The target is ribosomal protein S18 acetylase RimI from Synergistales.

Target sequence: MNFFREGGGEPWGFEQGEASGTIEIKSVNPADYESEIVDLYRRAYKGLEEYADTDIETIKRYLGWLYRRADGGFLVAFDGSRIVGFVSIDHKWLSPESHIVGEIHEILVDPDYQGKRIGKLLLEKAVDLLAKRGVKMIELWAGEKNFHAQNFYKSQGFEEKEKRGKWIRFIKNL

Starting binder: MKTREELLEELLEDFLFELLMWIKIYLSDSDNYPTGFKDFFKYFQKQLKQFKKRFKEIFGEDFQ

Structure prediction before any mutation:
């Protein structure tokens, strides 16, 4: 299940009030950055708690599960030593149609870094990795009231497929 | 090195977590309730098969 905020903005880099330094995206084990990633998760979902876990121990277990499913595809964005976002993939997820699909289980960005294109960088890396792993279709779910995330996914070539309760399913064919 | 108990707990947590994620989606969509049960049952059967396969890979023995 996905939450994402992305504002419009300049490419990350120089001259226009961009984040300091270069953004690096690395594969990590979230247990190595547990406190920072739990804090990031909670801050990213502030005001959207109906789409997220709020119990710290539950969040830790969720991150562990994300890591094990990702098989090296738990990707974290760094601004220097600061963790500013992450994305988690799963190239073996079973769709409702009983086909194996690529799932983006979680993608989120530090609220203080909105509008700096970090979400786009993370999503591009996730899509590229899923494609390299032989995935033919990528799926993600967005909250029905999260219009910013929905618009972002549409701008990145995802198509709204269906709604289930409070969740909207988006698909991208590769 | 993880113990047998730790490996089993991890395997069970992953199995349950995957089922719970599907239940959350299913329970959110009352209009597709009969189809949701059918899809969940197929999902459950496949996940149980994967669990048994992972169990054998980790412990070298068949799960009941």
């Amino acid at each position: 299940m996905n939450f994402f905020r992305e504002g419009g903005g300049e490419p990350w880099g120089f001259e226009q009030g961009e984040a300091s330094g270069t953004i690096e995206i690395k594969s990590v084990n979230p247990a190595d950055y547990e406190s920072e990633i739990v804090d990031l998760y909670r801050r990213a979902y502030k005001g959207l708690e109906e789409y997220a876990d709020t119990d710290i121990e539950t969040i830790k277990r969720y991150l562990g599960w994300l890591y094990r499913r990702a098989d090296g595809g738990f990707l974290v964005a760094f601004d220097g030593s600061r963790i500013v976002g992450f994305v988690s993939i799963d190239h073996k997820w079973l769709s409702p149609e009983s086909h194996i699909v690529g799932e983006i289980h979680e993608i989120l960005v530090d609220p203080d870094y909105q509008g700096k294109r970090i979400g786009k960088l993370l999503l591009e890396k996730a899509v590229d990795l899923l494609a390299k792993r032989g995935v033919k279709m990528i799926e993600l779910w967005a909250g029905e009231k999260n219009f910013h995330a929905q618009n972002f996914y549409k701008s990145q070539g995802f198509e709204e497929k269906e709604k289930r309760g409070k969740w909207i399913r988006f698909i991208k064919n590769l | 090195m993880k113990t047998r108990e730790e490996l089993l707990e991890e395997l069970l947590e992953d199995f349950l977590f995957e089922l719970l994620m599907w239940i959350k989606i299913y329970l959110s969509d009352s209009d597709n309730y009969p189809t949701g049960f059918k899809d969940f049952f197929k999902y459950f059967q496949k996940q149980l098969k994967q669990f048994k396969k992972r169990f054998k890979e980790i412990f070298g023995e068949d799960f009941q």

Every structure and outcome here is a computational prediction, not a measurement.

## Mutant 1: F17I

Problem: Would F17I make the starting binder better?

Solution: Probably, yes. Phe17, in the binder's first helix, lies against the target's Arg61, Tyr62 and Trp65, while isoleucine reaches only Trp65. Elsewhere, binder Tyr26 meets target Arg164, and binder Arg54 comes near the like-charged target Arg69. The contacts don't readily explain the gain, though a smaller hydrophobic group may sit more comfortably here. This mutant becomes the parent, the design on which further mutations are made.

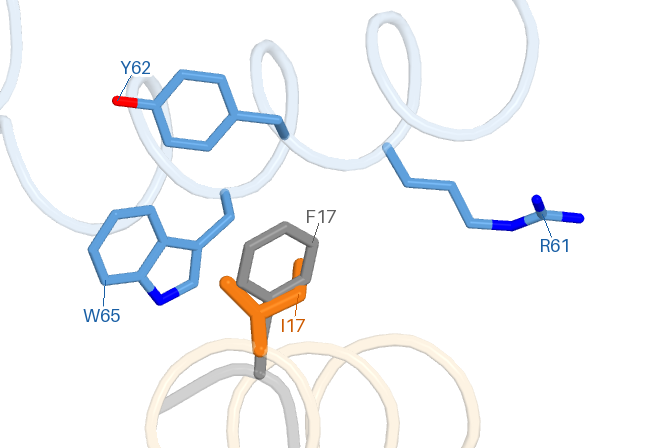
F17I beside the target's Arg61, Tyr62 and Trp65, with the old side chain gray, the new one orange and target residues blue. The close-ups each come from a single predicted structure, whose polar contacts are dashed; the text goes by what most predictions agree on, which may be fewer bonds.

## Mutant 2: K46E

Problem: How does K46E change affinity for the target?

Solution: It probably leaves it unchanged. Lys46, in the binder's second helix, hydrogen-bonds to target Ser98, whereas glutamate rests on target Leu94. Binder Tyr43 gains a hydrogen bond to Leu94's backbone, and binder Lys24 loses its salt bridge to target Asp53. These shifts may cancel out. The parent keeps Lys46.

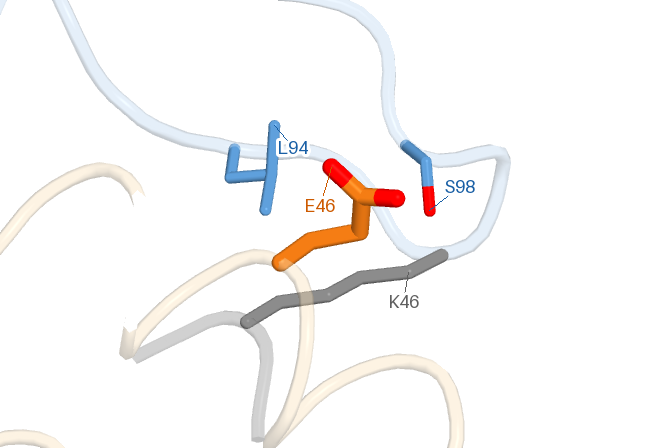
K46E with the target's Leu94 and Ser98.

## Mutant 3: E10Q, E18T and Y43H

Problem: How do E10Q, E18T and Y43H rate as a combined modification?

Solution: Beneficial, most likely. Gln10 leans on target Arg68 as Glu10 did. Thr18 keeps the hydrogen bond to target Trp65 and the contact with Trp93, but gives up glutamate's packing against Trp65 and its salt bridge to Arg69. In the second helix, His43 settles on target Leu94, which Tyr43 only grazed.

The binder's Asp14 also gains a backbone hydrogen bond to Trp65, and its Ile17 reaches target Arg61. The fit may be snugger overall, but this comparison can't credit any one mutation. All three go into the new parent.

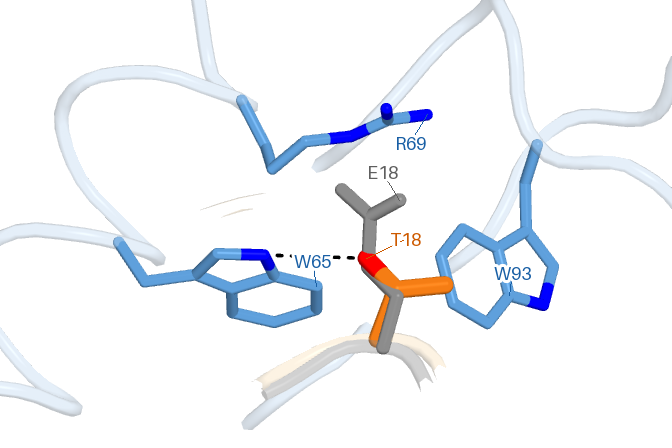
E18T with the target's Trp65, Arg69 and Trp93.

## Mutant 4: W22P

Problem: Is the W22P mutant a poorer binder than the parent?

Solution: Yes, it is predicted to be far poorer. The broad ring of binder Trp22 spans the target's Trp93, Pro96 and Trp141, and proline keeps only Trp93. Proline also lacks the backbone NH that a helix needs, so it probably distorts the first helix as well as shrinking the hydrophobic contact. Trp22 stays.

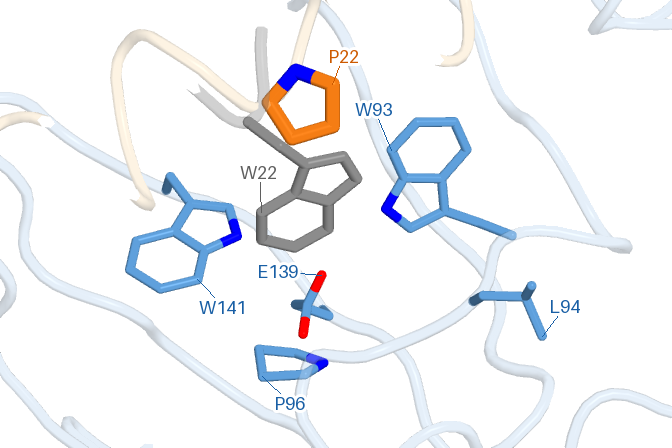
W22P with the target's Trp93, Leu94, Pro96, Glu139 and Trp141.

## Mutant 5: I25L

Problem: Would I25L make the binder better?

Solution: Probably not; it looks much worse. Binder Ile25 nestles against Trp141, Arg164 and Trp167 on the target's strands. Leucine keeps the tryptophans but trades Arg164 for Met1, and binder Trp22 slips off Trp141. Leucine is the same size but branches farther from the backbone, which suggests that shape matters here as well as hydrophobicity. The parent is unchanged.

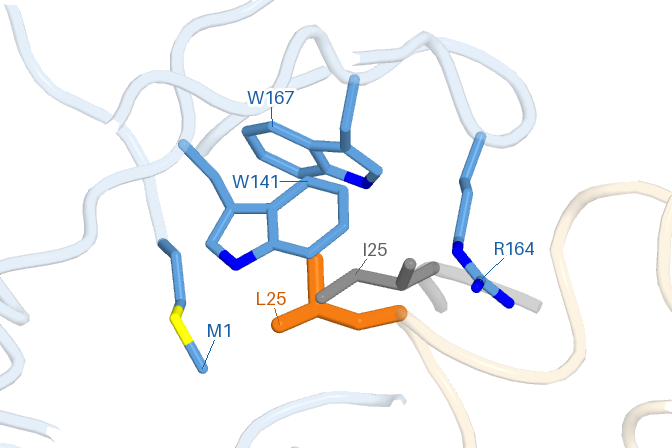
I25L with the target's Met1, Trp141, Arg164 and Trp167.

## Mutant 6: E13R

Problem: How does E13R change affinity for the target?

Solution: It probably lowers it. Glu13, in the binder's first helix, forms a salt bridge with target Arg61. Arginine puts a positive charge beside that same residue, likely turning attraction into repulsion, and binder Ile17 loses touch with Arg61 too. Glu13 is retained.

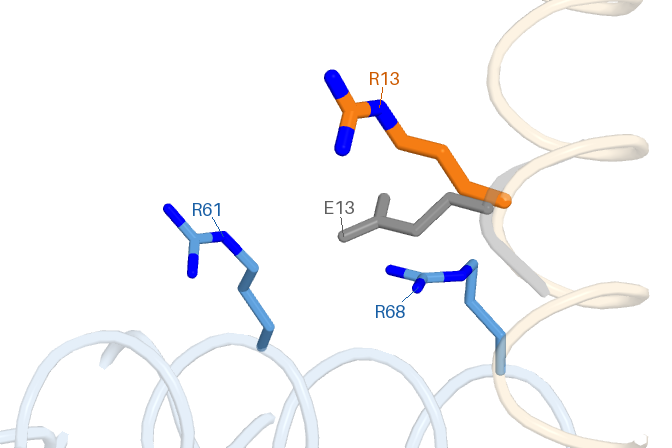
E13R with the target's Arg61 and Arg68.

## Mutant 7: Y26F

Problem: How does Y26F rate as a modification to binding?

Solution: Harmful, most likely. Phenylalanine keeps binder Tyr26's contact with target Arg164 and adds Pro96. However, the salt bridges from binder Lys24 to target Asp53 and from binder Asp39 to Arg164 disappear, despite new hydrogen bonds elsewhere. Removing the hydroxyl may shift how the binder sits, though no hydrogen bond from that group is seen to explain it. Tyr26 stays.

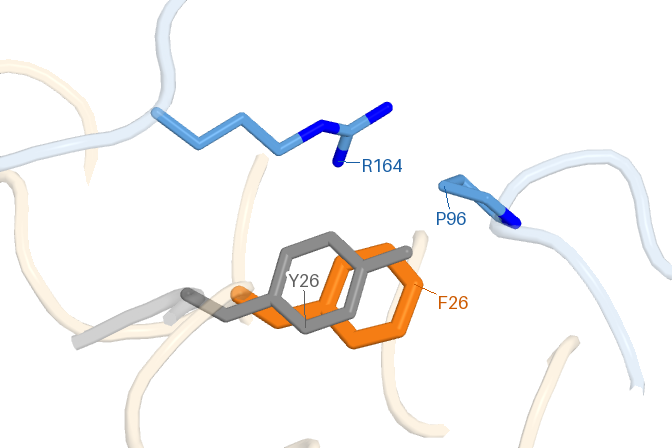
Y26F with the target's Pro96 and Arg164.

## Mutant 8: Q50M

Problem: Is the Q50M mutant a poorer binder than the parent?

Solution: No, it is predicted to be about equivalent. Gln50, in the binder's second helix, only brushes the target's Lys92, Leu94 and Ile100. Methionine makes a hydrophobic contact with Leu94, but this spot seems too peripheral for that to matter. The mutation is not carried forward.

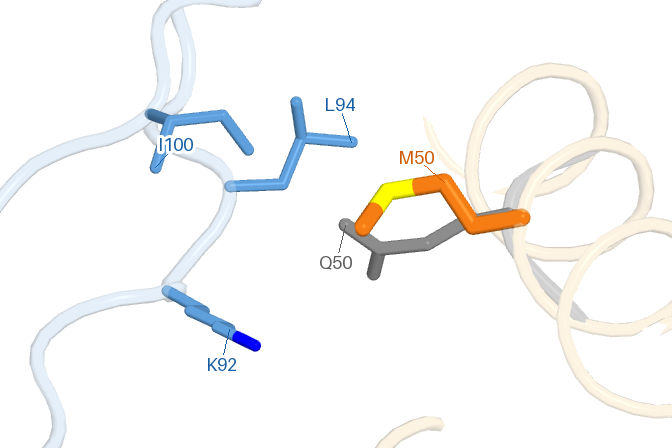
Q50M with the target's Lys92, Leu94 and Ile100.

## Mutant 9: E13I, D14S and D39Q

Problem: Would E13I, D14S and D39Q together make the binder better?

Solution: Probably not; it looks far worse. In the parent, these acidic residues form salt bridges with target arginines: Glu13 with Arg61, Asp14 with Arg68 and Asp39 with Arg164. Asp14 also sits against target Trp65. The mutant can't be placed reliably on the target, so its contacts are unknown. Lost charge pairing is a plausible cause, but the blame can't be divided. The parent stands.

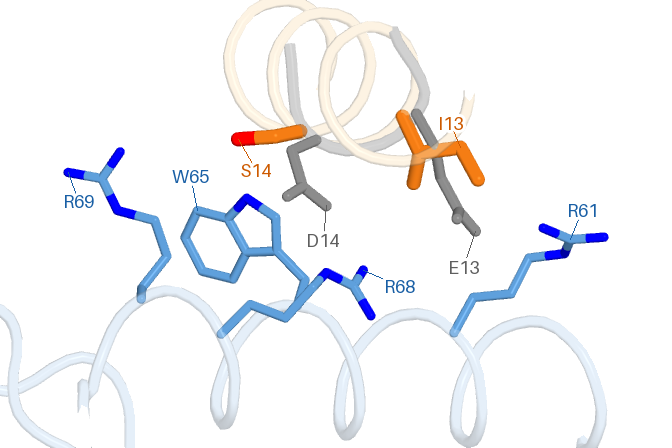
D14S and E13I, laid onto the parent's pose, with the target's Arg61, Trp65, Arg68 and Arg69.

## Mutant 10: K24Y

Problem: How does K24Y change affinity for the target?

Solution: It probably lowers it. Binder Lys24 makes a salt bridge to Asp53, in a target loop, and a backbone hydrogen bond to target Trp167. Tyrosine loses both and merely skims Met1 and Trp167. A neutral ring seems a poor substitute for a flexible, positive side chain here, and Lys24 stays.

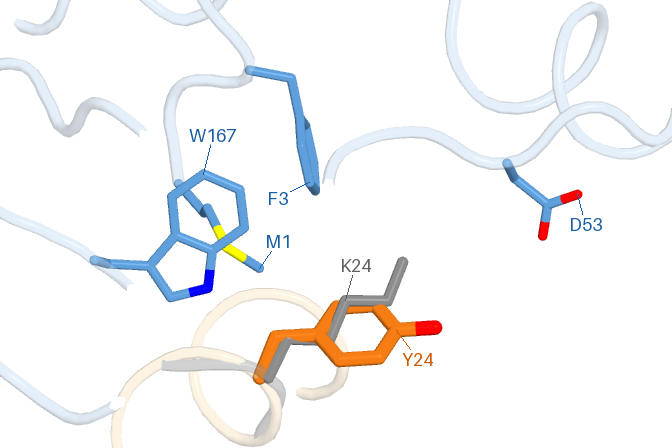
K24Y with the target's Met1, Phe3, Asp53 and Trp167.

## Mutant 11: K24M, I25N and Q47V

Problem: How do K24M, I25N and Q47V rate as a combined modification?

Solution: Very harmful, most likely. Met24 loses lysine's bonds to the target's Asp53 and Trp167. Polar Asn25 keeps Trp141 but loses isoleucine's contacts with Arg164 and Trp167. Val47 has no lasting contact, though Gln47 hardly reached target Leu94 anyway. The losses at 24 and 25 echo the earlier single mutants, but their shares can't be separated. None of these mutations is kept.

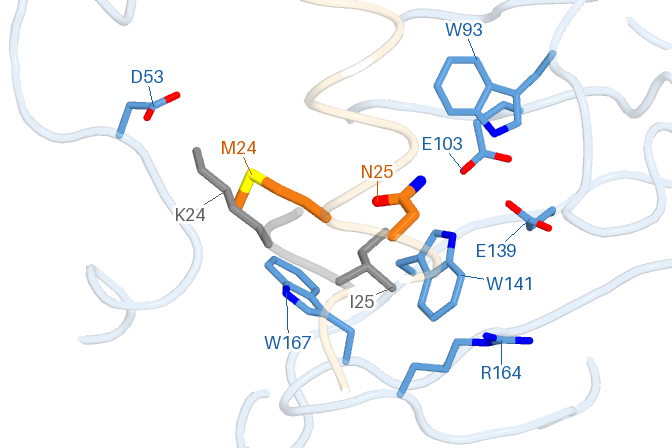
I25N and K24M with the target's Asp53, Trp93, Glu103, Glu139, Trp141, Arg164 and Trp167.

## Mutant 12: H43Y

Problem: Is the H43Y mutant a poorer binder than the parent?

Solution: Yes, it is predicted to be poorer. Restoring the binder's original tyrosine preserves the contact with target Leu94 and even adds a hydrogen bond to its backbone. But Asp14, Trp22 and Ile25 in the first helix lose links to the target's Trp65, Trp141 and Arg164, respectively. The larger ring may nudge that helix out of place. This reversal suggests that histidine contributed to the gain in mutant 3, and His43 stays.

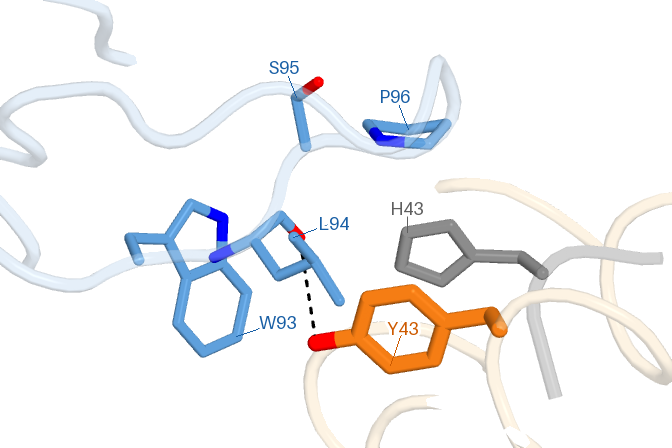
H43Y with the target's Trp93, Leu94, Ser95 and Pro96.

## Mutant 13: Y26V

Problem: Would Y26V make the binder better?

Solution: Probably not; it looks much worse. Binder Tyr26 lies against target Arg164, while valine touches Pro96 and holds Arg164 through a backbone hydrogen bond instead. Binder Trp22 leaves target Trp141, and the salt bridge from binder Lys24 to target Asp53 breaks. Since phenylalanine costs less, both the ring and its hydroxyl seem useful. The parent keeps tyrosine.

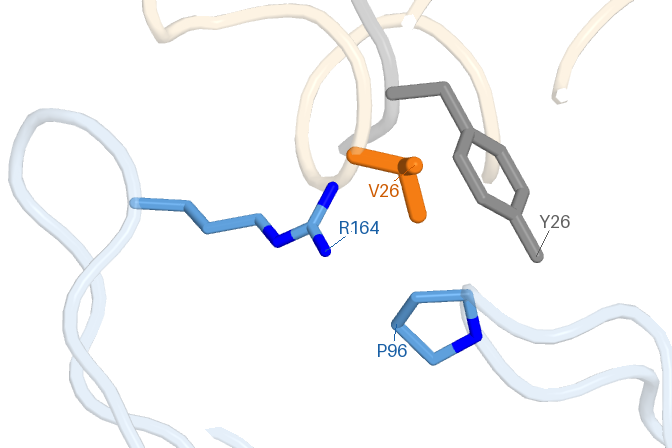
Y26V with the target's Pro96 and Arg164, the parent laid onto the mutant's pose.

## Mutant 14: I17V

Problem: How does I17V change affinity for the target?

Solution: It probably lowers it. Valine touches the target's Arg61 and Trp65 just as binder Ile17 does, so the contacts offer no clear explanation. With one carbon fewer, it may fill the space less well. Isoleucine, which also outperforms phenylalanine in the models, is retained.

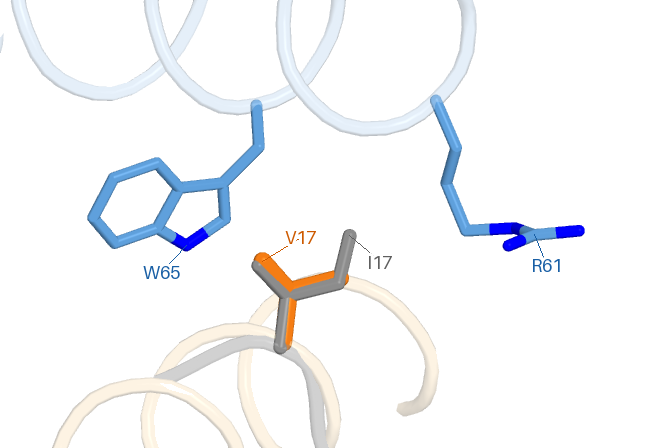
I17V with the target's Arg61 and Trp65.

## Mutant 15: K24R

Problem: How does K24R rate as a modification to binding?

Solution: Neutral, most likely. Arginine reproduces binder Lys24's salt bridge to target Asp53 and its backbone hydrogen bond to Trp167. Set beside the tyrosine result, this suggests that positive charge is what counts. With nothing gained, the parent keeps lysine.

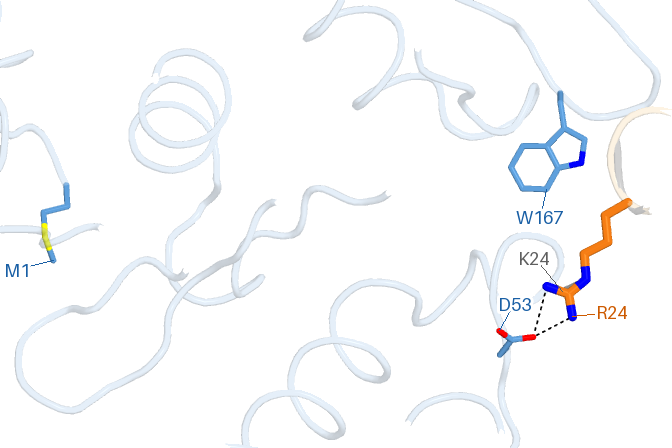
K24R with the target's Met1, Asp53 and Trp167.

## Mutant 16: M21V

Problem: Is the M21V mutant a poorer binder than the parent?

Solution: No, it is predicted to be a better one. Met21, in the binder's first helix, contacts the target's Met1 and Trp65. Valine keeps both and adds Trp93, while binder Ser28 gains a hydrogen bond to the backbone of target Arg164. The compact side chain may let the helix settle closer to the tryptophans. M21V is carried forward.

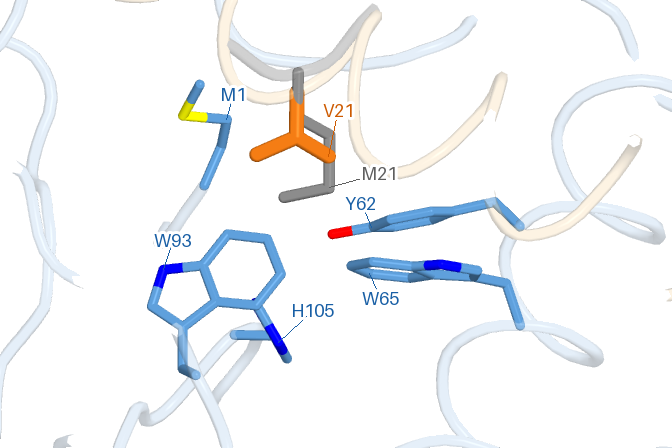
M21V with the target's Met1, Tyr62, Trp65, Trp93 and His105.

## What this target wants

The best design combines E10Q, F17I, E18T, M21V and Y43H. It is predicted to bind far better than the starting binder, with a confidently modelled interface.

Final binder: MKTREELLEQLLEDFLITLLVWIKIYLSDSDNYPTGFKDFFKHFQKQLKQFKKRFKEIFGEDFQ

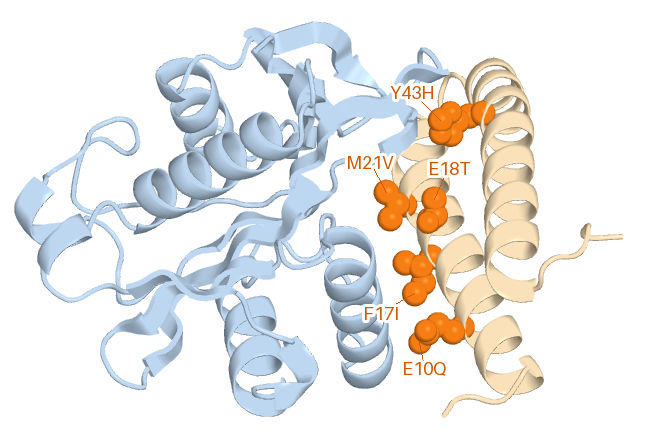
The final complex, with the target pale blue, the binder pale orange and side chains that differ from the start as orange spheres.

The predictions favor a first helix that fits closely against the target's tryptophans. That means isoleucine at binder position 17 and valine at 21 against Trp65, with Thr18 hydrogen-bonding to the same residue. Farther along, it means tryptophan at 22 across Trp93 and Trp141, isoleucine at 25 against Trp141 and Trp167, and tyrosine at 26 on Arg164. In the second helix, histidine is preferred to tyrosine at 43, beside target Leu94, while 46 and 50 tolerate the substitutions tried.

Around this core, the models favor complementary charges: an acid at binder position 13 near Arg61, and lysine or arginine at 24 facing Asp53. Asp14 and Asp39, paired with the target's Arg68 and Arg164, look worth keeping, though neither was tested alone.

The predictions argue against proline at 22, a positive charge at 13, an uncharged residue at 24 and removing the acids together. Even conservative swaps at 17, 25 and 26 are expected to weaken binding, and a new local contact is no sure gain when the rest of the interface shifts around it.